# Fitting a minibinder to a hydrophobic site on a Paenibacillus epimerase

A surface that combines nonpolar side chains with an accessible β-strand poses two chemical problems. A partner must cover the hydrophobic groups without crowding them, and it must also satisfy the strand's backbone hydrogen bonds. The target here, an epimerase from Paenibacillus or possibly one domain of it, presents such a surface to a 70-residue minibinder. All structures and effects on binding described here are computed rather than measured.

Target sequence: MRTESVLDIFGKLLIENLRDQSIDYFDKLVQGEWKAPSLQSLQTELKTFNEDQLDILRRAFISSLDSGLHDFLFKLQEVNEDGIRIIINEQNLADLSDGLHGELFTEDGWLKRFSRYQNNEE

Starting binder sequence: MKKKIIYILLKNEDDVLKYLESLASSELEKIFVDIVKFAIILVKSSDAGMMRVEYENITVVIAKDEEYIQ

Computed backbone of the complex, before any changes:
Amino acid sequence: MRTESVLDIFGKLLIENLRDQSIDYFDKLVQGEWKAPSLQSLQTELKTFNEDQLDILRRAFISSLDSGLHDFLFKLQEVNEDGIRIIINEQNLADLSDGLHGELFTEDGWLKRFSRYQNNEE
Amino acid sequence: MKKKIIYILLKNEDDVLKYLESLASSELEKIFVDIVKFAIILVKSSDAGMMRVEYENITVVIAKDEEYIQ
């Protein structure tokens, strides 16, 4: 059993708690599972969509989510140069990678290793 | 310049965030506060339980409880 690297600690937390949670939120939204009053009108509107339309919406949502994750990680790398640092286990996160955004989509990257949901493959 | 260490435990996060938000005026300061908010979410989700976010003379230590703070 190998000790997790700081990069993998951060990447796993990001994928499990932002990406997967957002996709789960979307899936529950289209199924009408949320009770919050502010979501009731949207859930009702989504029930008027057929399965093909919902598939298109889900793929667009995931594409947009992944683009935002990539850009957020790029921004974290940029602001490290301005002196904003995230430190985990006494290590500066941005120093451990040549580009945090490059850790997402590779064959051995965070998405493949930590996500319950595949990226958009057509 | 004097270093300032601010501690966020899970039970006091809202009060500390309101304080930090009231002080943030520049674009970088606002980004810093947003990154602190993000780090709080991650610490809540982690069994290991601490992160630090640093900018200039300010260090924000985010921990699940006092045993992670030295």

The binder's second helix lies across the target's helices, while its second strand pairs with target Arg85 and Ile87. Each trial makes one swap in the parent, meaning the best design so far.

## Trial 1: Leu28Val

Leu28Val shortens a residue in the binder's second helix that rests against target Asp82. Once it is introduced, the design becomes a weaker binder in the prediction.

Valine still meets Asp82 and adds target Ile84, so lost contact is not the explanation. Its β-branched side chain may suit the helix less well.

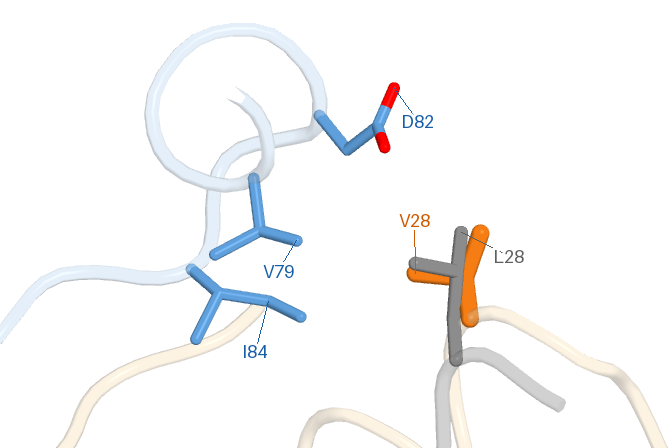
Leu28Val beside target Val79, Asp82 and Ile84, with the old side chain gray, the new one orange and target residues blue. In every panel, a dashed line is a polar contact in that particular model; only those that persist from model to model count as bonds in the text.

## Trial 2: Leu42Val

Farther along the helix, Leu42Val replaces a side chain that touches target Phe10 and Leu13. The swap likely disfavors complex formation in the model.

Valine keeps Leu13 but loses Phe10, suggesting that this position needs enough reach to cover both.

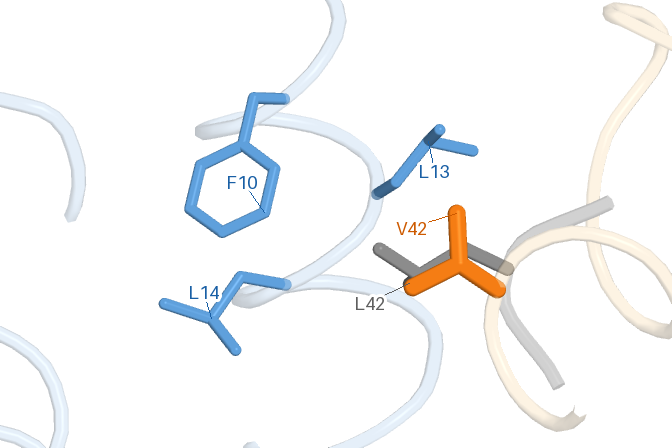
Leu42Val with target Phe10, Leu13 and Leu14.

## Trial 3: Ser45Tyr

Ser45Tyr enlarges a binder loop residue that lies against target Asn17. In terms of predicted binding, it is a step backward from the parent.

Tyrosine leaves Asn17 and only grazes target Leu13. Binder Phe38 also loses target Leu14, and binder Asp47 approaches the like charge of target Glu4. The ring may shift the interface without finding a useful seat of its own.

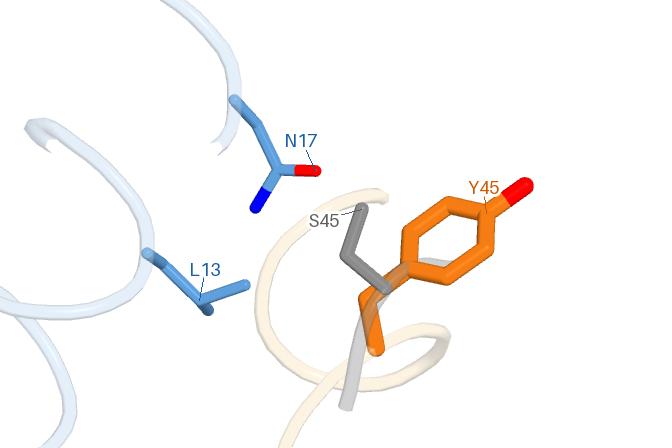
Ser45Tyr with target Leu13 and Asn17.

## Trial 4: Leu28Arg

Leu28Arg puts a positive charge where leucine meets target Asp82. Versus the parent, this variant is predicted to be the weaker binder.

Arginine keeps the contact and forms a salt bridge with Asp82. That ion pair may not repay the cost of desolvating its charges and restraining a flexible side chain.

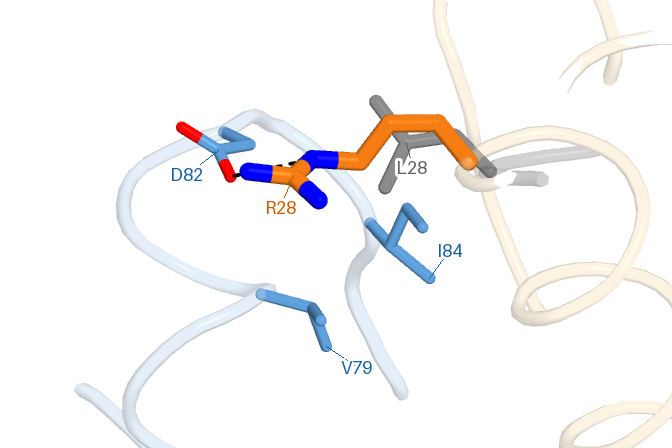
Leu28Arg with target Val79, Asp82 and Ile84.

## Trial 5: Leu42Phe

Leu42Phe offers an aromatic ring to leucine's partners, target Phe10 and Leu13. What it produces is essentially unaltered predicted binding, and the starting design remains the parent.

Phenylalanine keeps both contacts and adds target Leu14. Taken with the valine result, this suggests that leucine's reach is sufficient and further bulk earns little.

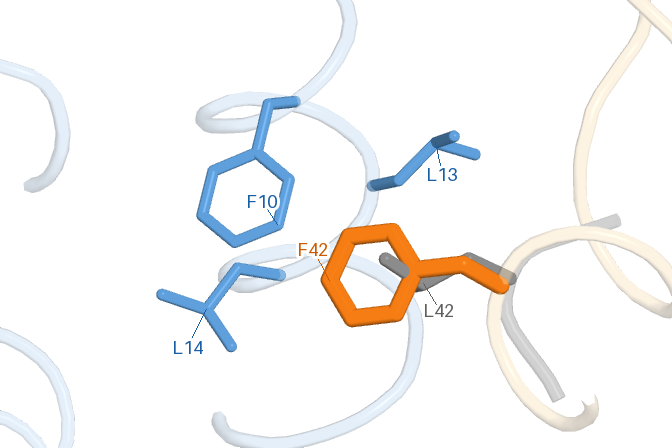
Leu42Phe with target Phe10, Leu13 and Leu14.

## Trial 6: Gly49Pro

Gly49Pro alters the loop before the binder's second strand, where glycine has no consistent target contact. With this swap, the design becomes a tighter binder in the model and takes over as the parent.

Proline makes no consistent contact either. Because its ring restricts the backbone, it may help hold the loop in a shape suited to binding.

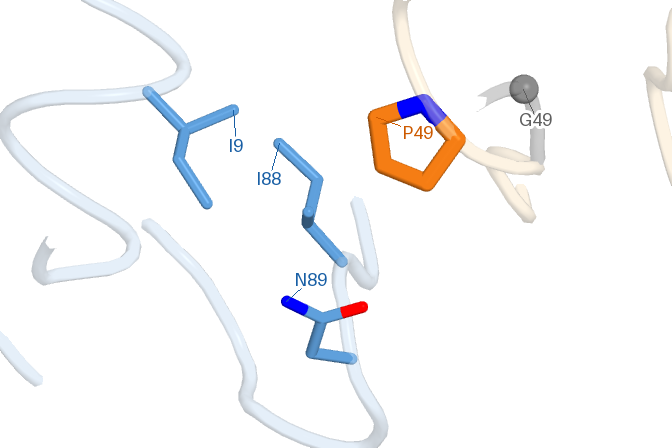
Gly49Pro with target Ile9, Ile88 and Asn89.

## Trial 7: Ile35Tyr

Ile35Tyr changes the middle of the binding helix, where isoleucine nestles against target Leu76 and Ile86. The swap is predicted to strongly disfavor complex formation.

Tyrosine retains both partners, adds target Val79 and Ile84, and hydrogen bonds to the Leu76 backbone. More contacts need not mean a better fit: a long ring with a polar tip probably crowds this hydrophobic patch.

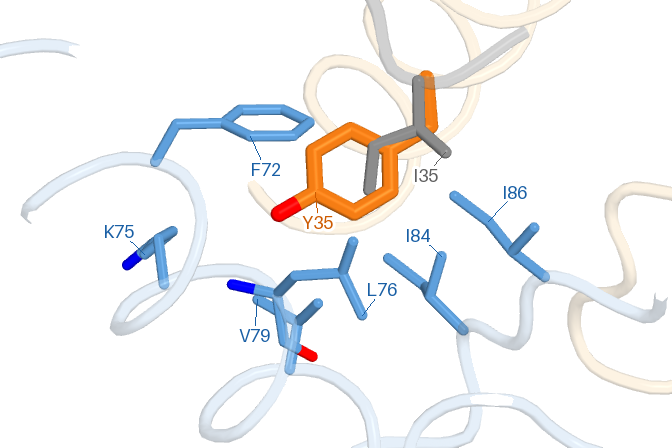
Ile35Tyr with target Phe72, Lys75, Leu76, Val79, Ile84 and Ile86.

## Trial 8: Arg52Glu

Arg52Glu reverses a charge on the binder's second strand. The arginine touches target Ile87, pairs with its backbone and forms a salt bridge with target Glu90. For computed binding, the swap is neither a gain nor a loss, and the parent keeps arginine.

The salt bridge disappears, but both interactions with Ile87 survive. Strand pairing appears to matter more here than charge.

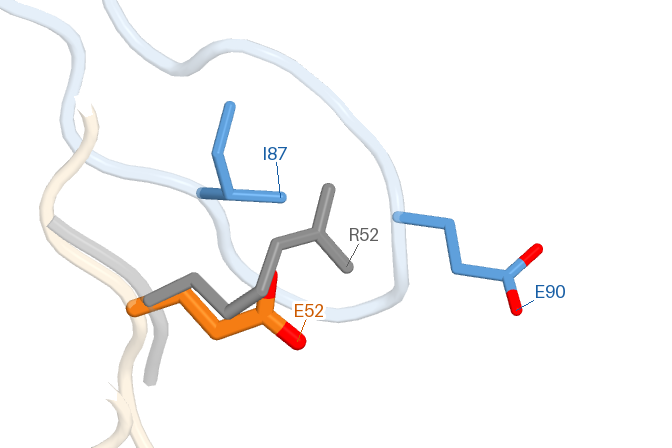
Arg52Glu with target Ile87 and Glu90.

## Trial 9: Glu54Asp

On the same strand, Glu54Asp shortens a residue that touches target Ile87 and shares a backbone hydrogen bond with target Arg85. The variant is expected to bind about as well as the parent and is not kept.

Aspartate loses Ile87 but preserves the hydrogen bond, again suggesting that the backbone does much of the work.

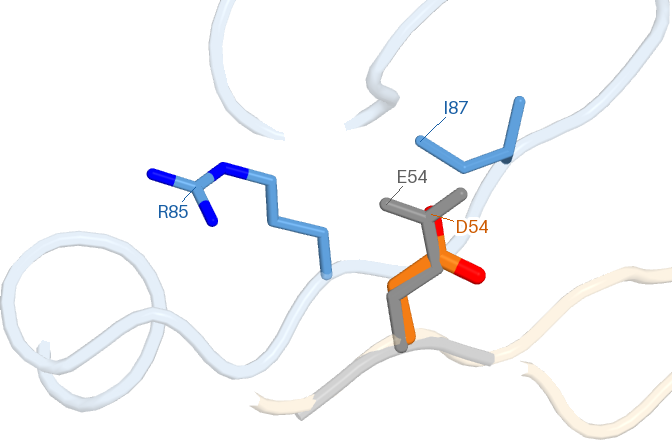
Glu54Asp with target Arg85 and Ile87.

## Trial 10: Tyr55Ile

Tyr55Ile replaces the next strand residue, whose ring lies against target Ile84. What it produces is much weaker predicted binding.

The variant cannot be placed reliably on the target, so its contacts are unknown. A short, branched side chain may fail to provide the packing that tyrosine supplies, either at the interface or within the binder.

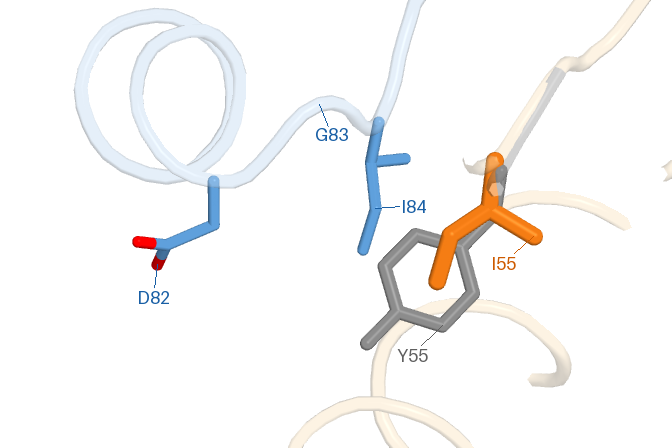
Tyr55Ile with target Asp82, Gly83 and Ile84.

## Trial 11: Leu28Phe

Leu28Phe places a larger hydrophobic group at the helix's contact with target Asp82. Once it is introduced, modelled binding is neither tighter nor weaker, and leucine stays.

Phenylalanine adds target Ile84, while binder Phe38 gains target Ile86 and binder Pro49 gains target Ile9, all without evident benefit. The position seems to prefer a sizeable nonpolar residue to a short or charged one.

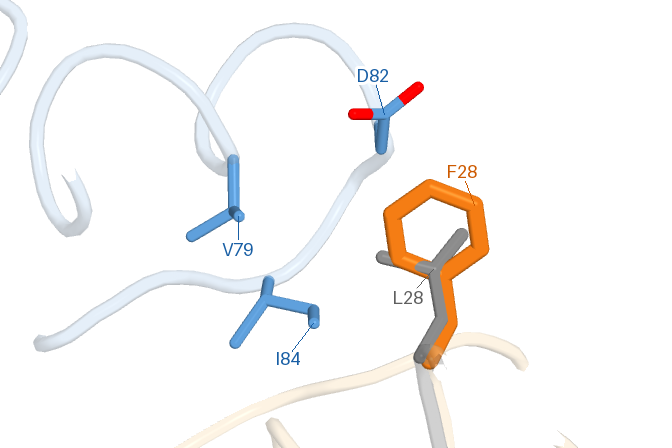
Leu28Phe with target Val79, Asp82 and Ile84.

## Trial 12: Phe38Leu

Phe38Leu trims a helix residue that, in the parent, touches target Phe10, Leu14, Leu18 and Phe72. The swap likely favors complex formation, according to the prediction, and is carried forward with Pro49.

Leucine retains only Phe72, while binder Pro49 now reaches target Ile9. The smaller side chain may let the binder settle more comfortably, although the contacts alone do not establish this.

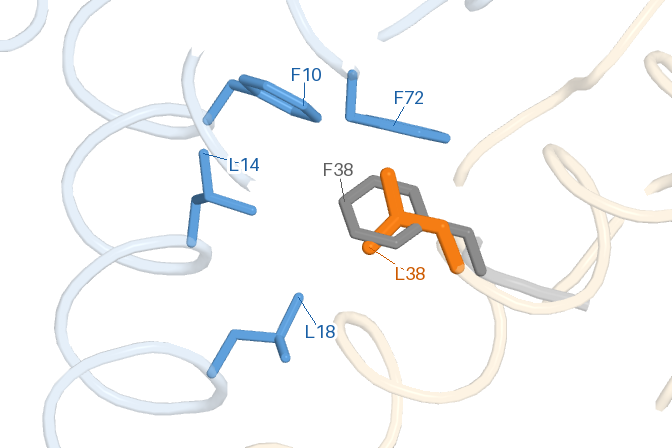
Phe38Leu with target Phe10, Leu14, Leu18 and Phe72.

## Trial 13: Glu67Lys

Glu67Lys reverses a charge in a loop near the binder's C-terminus that position leaves out of regular contact with the target. In terms of predicted binding, it is a large step backward from the parent.

Lysine makes no regular contact either, so the interface offers no explanation.

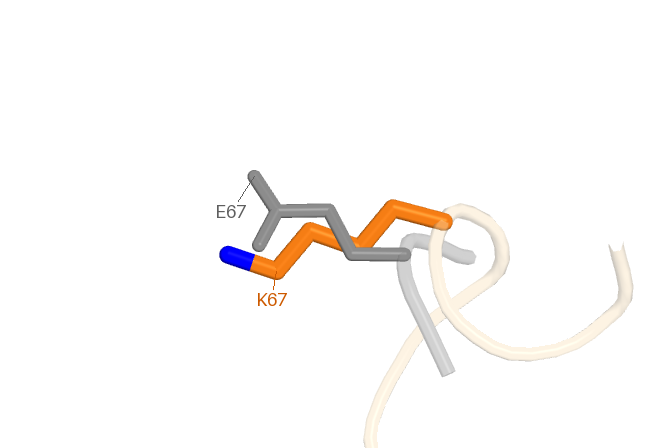
Glu67Lys, with no target residue close enough to be drawn.

## Trial 14: Ile8Ala

Ile8Ala removes bulk from the binder's first strand, at a residue with no persistent target contact. Versus the parent, this variant is predicted to be the stronger binder, and it becomes the new parent.

Alanine also stays clear of the target. Any benefit is presumably indirect, perhaps through the packing that supports the binding helix.

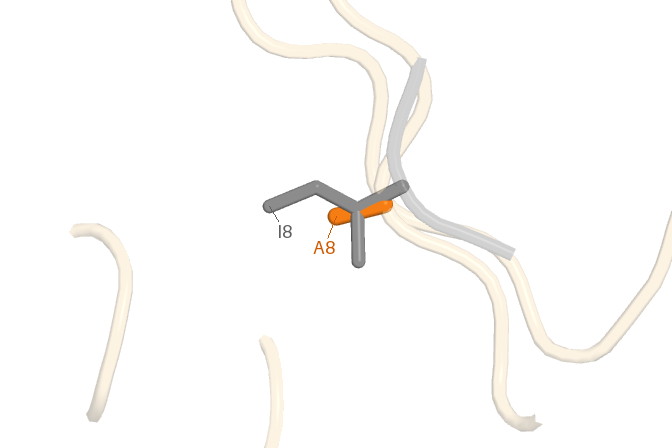
Ile8Ala, with no target residue near enough to show.

## Trial 15: Glu67Lys

Glu67Lys is now made in the parent carrying Ala8, where the glutamate still lacks a target partner. It produces about the same computed binding and is not retained.

Lysine remains off the interface, although binder Ser46 gains a hydrogen bond to target Asn17. The contrast with trial 13 may reflect the changed parent or variability in the prediction, so neither result gives a general rule about charge here.

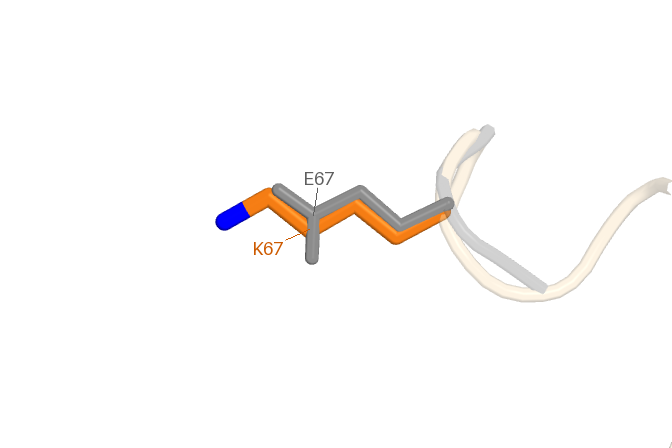
Glu67Lys, with no target residue within drawing range.

## Trial 16: Tyr55Met

Tyr55Met exchanges the ring against target Ile84 for a flexible chain. The design becomes neither a tighter nor a weaker binder in the model, and tyrosine stays.

Methionine only brushes target Gly83 and Ile84. Binder Ile31 trades target Ile84 for Lys75, and binder Ser46 hydrogen bonds to target Asn17. An aromatic ring thus seems dispensable. Methionine may adapt where isoleucine cannot, though the two are tested in different parents.

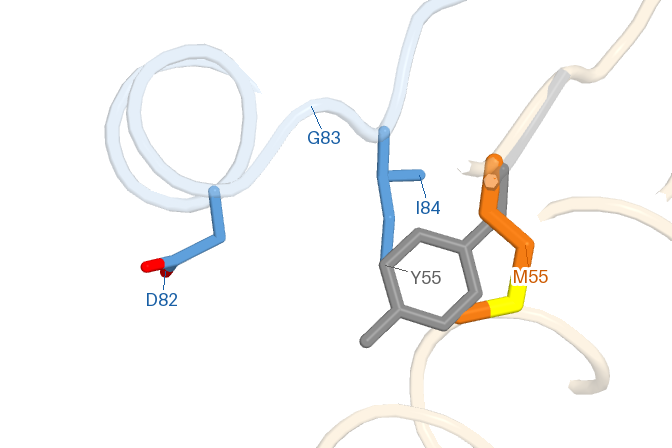
Tyr55Met with target Asp82, Gly83 and Ile84.

## Trial 17: Ile31Val

Ile31Val removes one carbon from a helix residue touching target Val79 and Ile84. The swap is expected to leave complex formation about the same, and the parent stands.

Valine reaches both partners, which probably explains why the loss is tolerated.

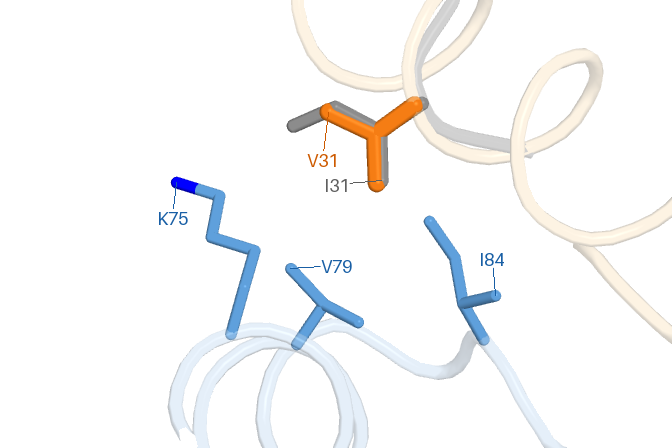
Ile31Val with target Lys75, Val79 and Ile84.

## What the target asks of a binder

The best design in the series carries Ile8Ala/Phe38Leu/Gly49Pro. It is predicted to bind far better than the start, and its interface is modelled with confidence.

Final binder sequence: MKKKIIYALLKNEDDVLKYLESLASSELEKIFVDIVKLAIILVKSSDAPMMRVEYENITVVIAKDEEYIQ

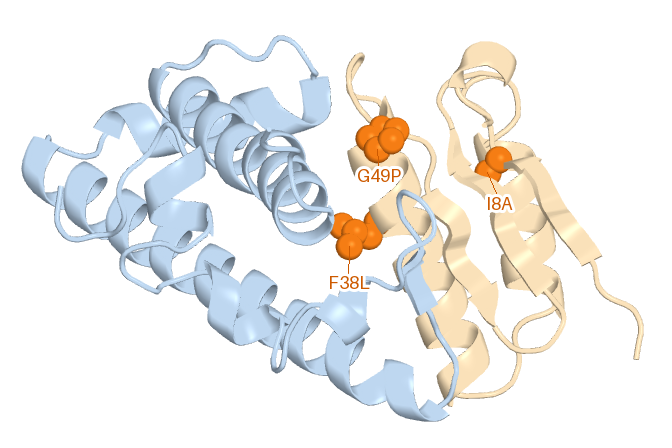
The final complex, with the target pale blue, the binder pale orange and the Ile8Ala/Phe38Leu/Gly49Pro side chains as orange spheres.

The predictions favor a helix with a nonpolar face of carefully matched sizes. Binder Ile35 sits against target Phe72, Leu76 and Ile86, and leucine is preferred to phenylalanine at binder position 38. Leucine or phenylalanine suits both position 28, beside target Asp82, and position 42, over target Phe10 and Leu13. Position 31 accepts isoleucine or valine.

Along the strand, they favor backbone pairing from binder positions 52 and 54 to target Ile87 and Arg85, with some freedom in the side chains. Binder Met51, which is not varied, covers target Ile88, and tyrosine or methionine serves at position 55 beside target Ile84. Binder Pro49 and Ala8 appear to help mainly indirectly.

The choices to avoid, by these predictions, are valine at binder position 28 or 42, arginine at 28, tyrosine at 45, and especially tyrosine at 35 or isoleucine at 55. At this site, a comfortable fit appears to be worth more than extra contacts.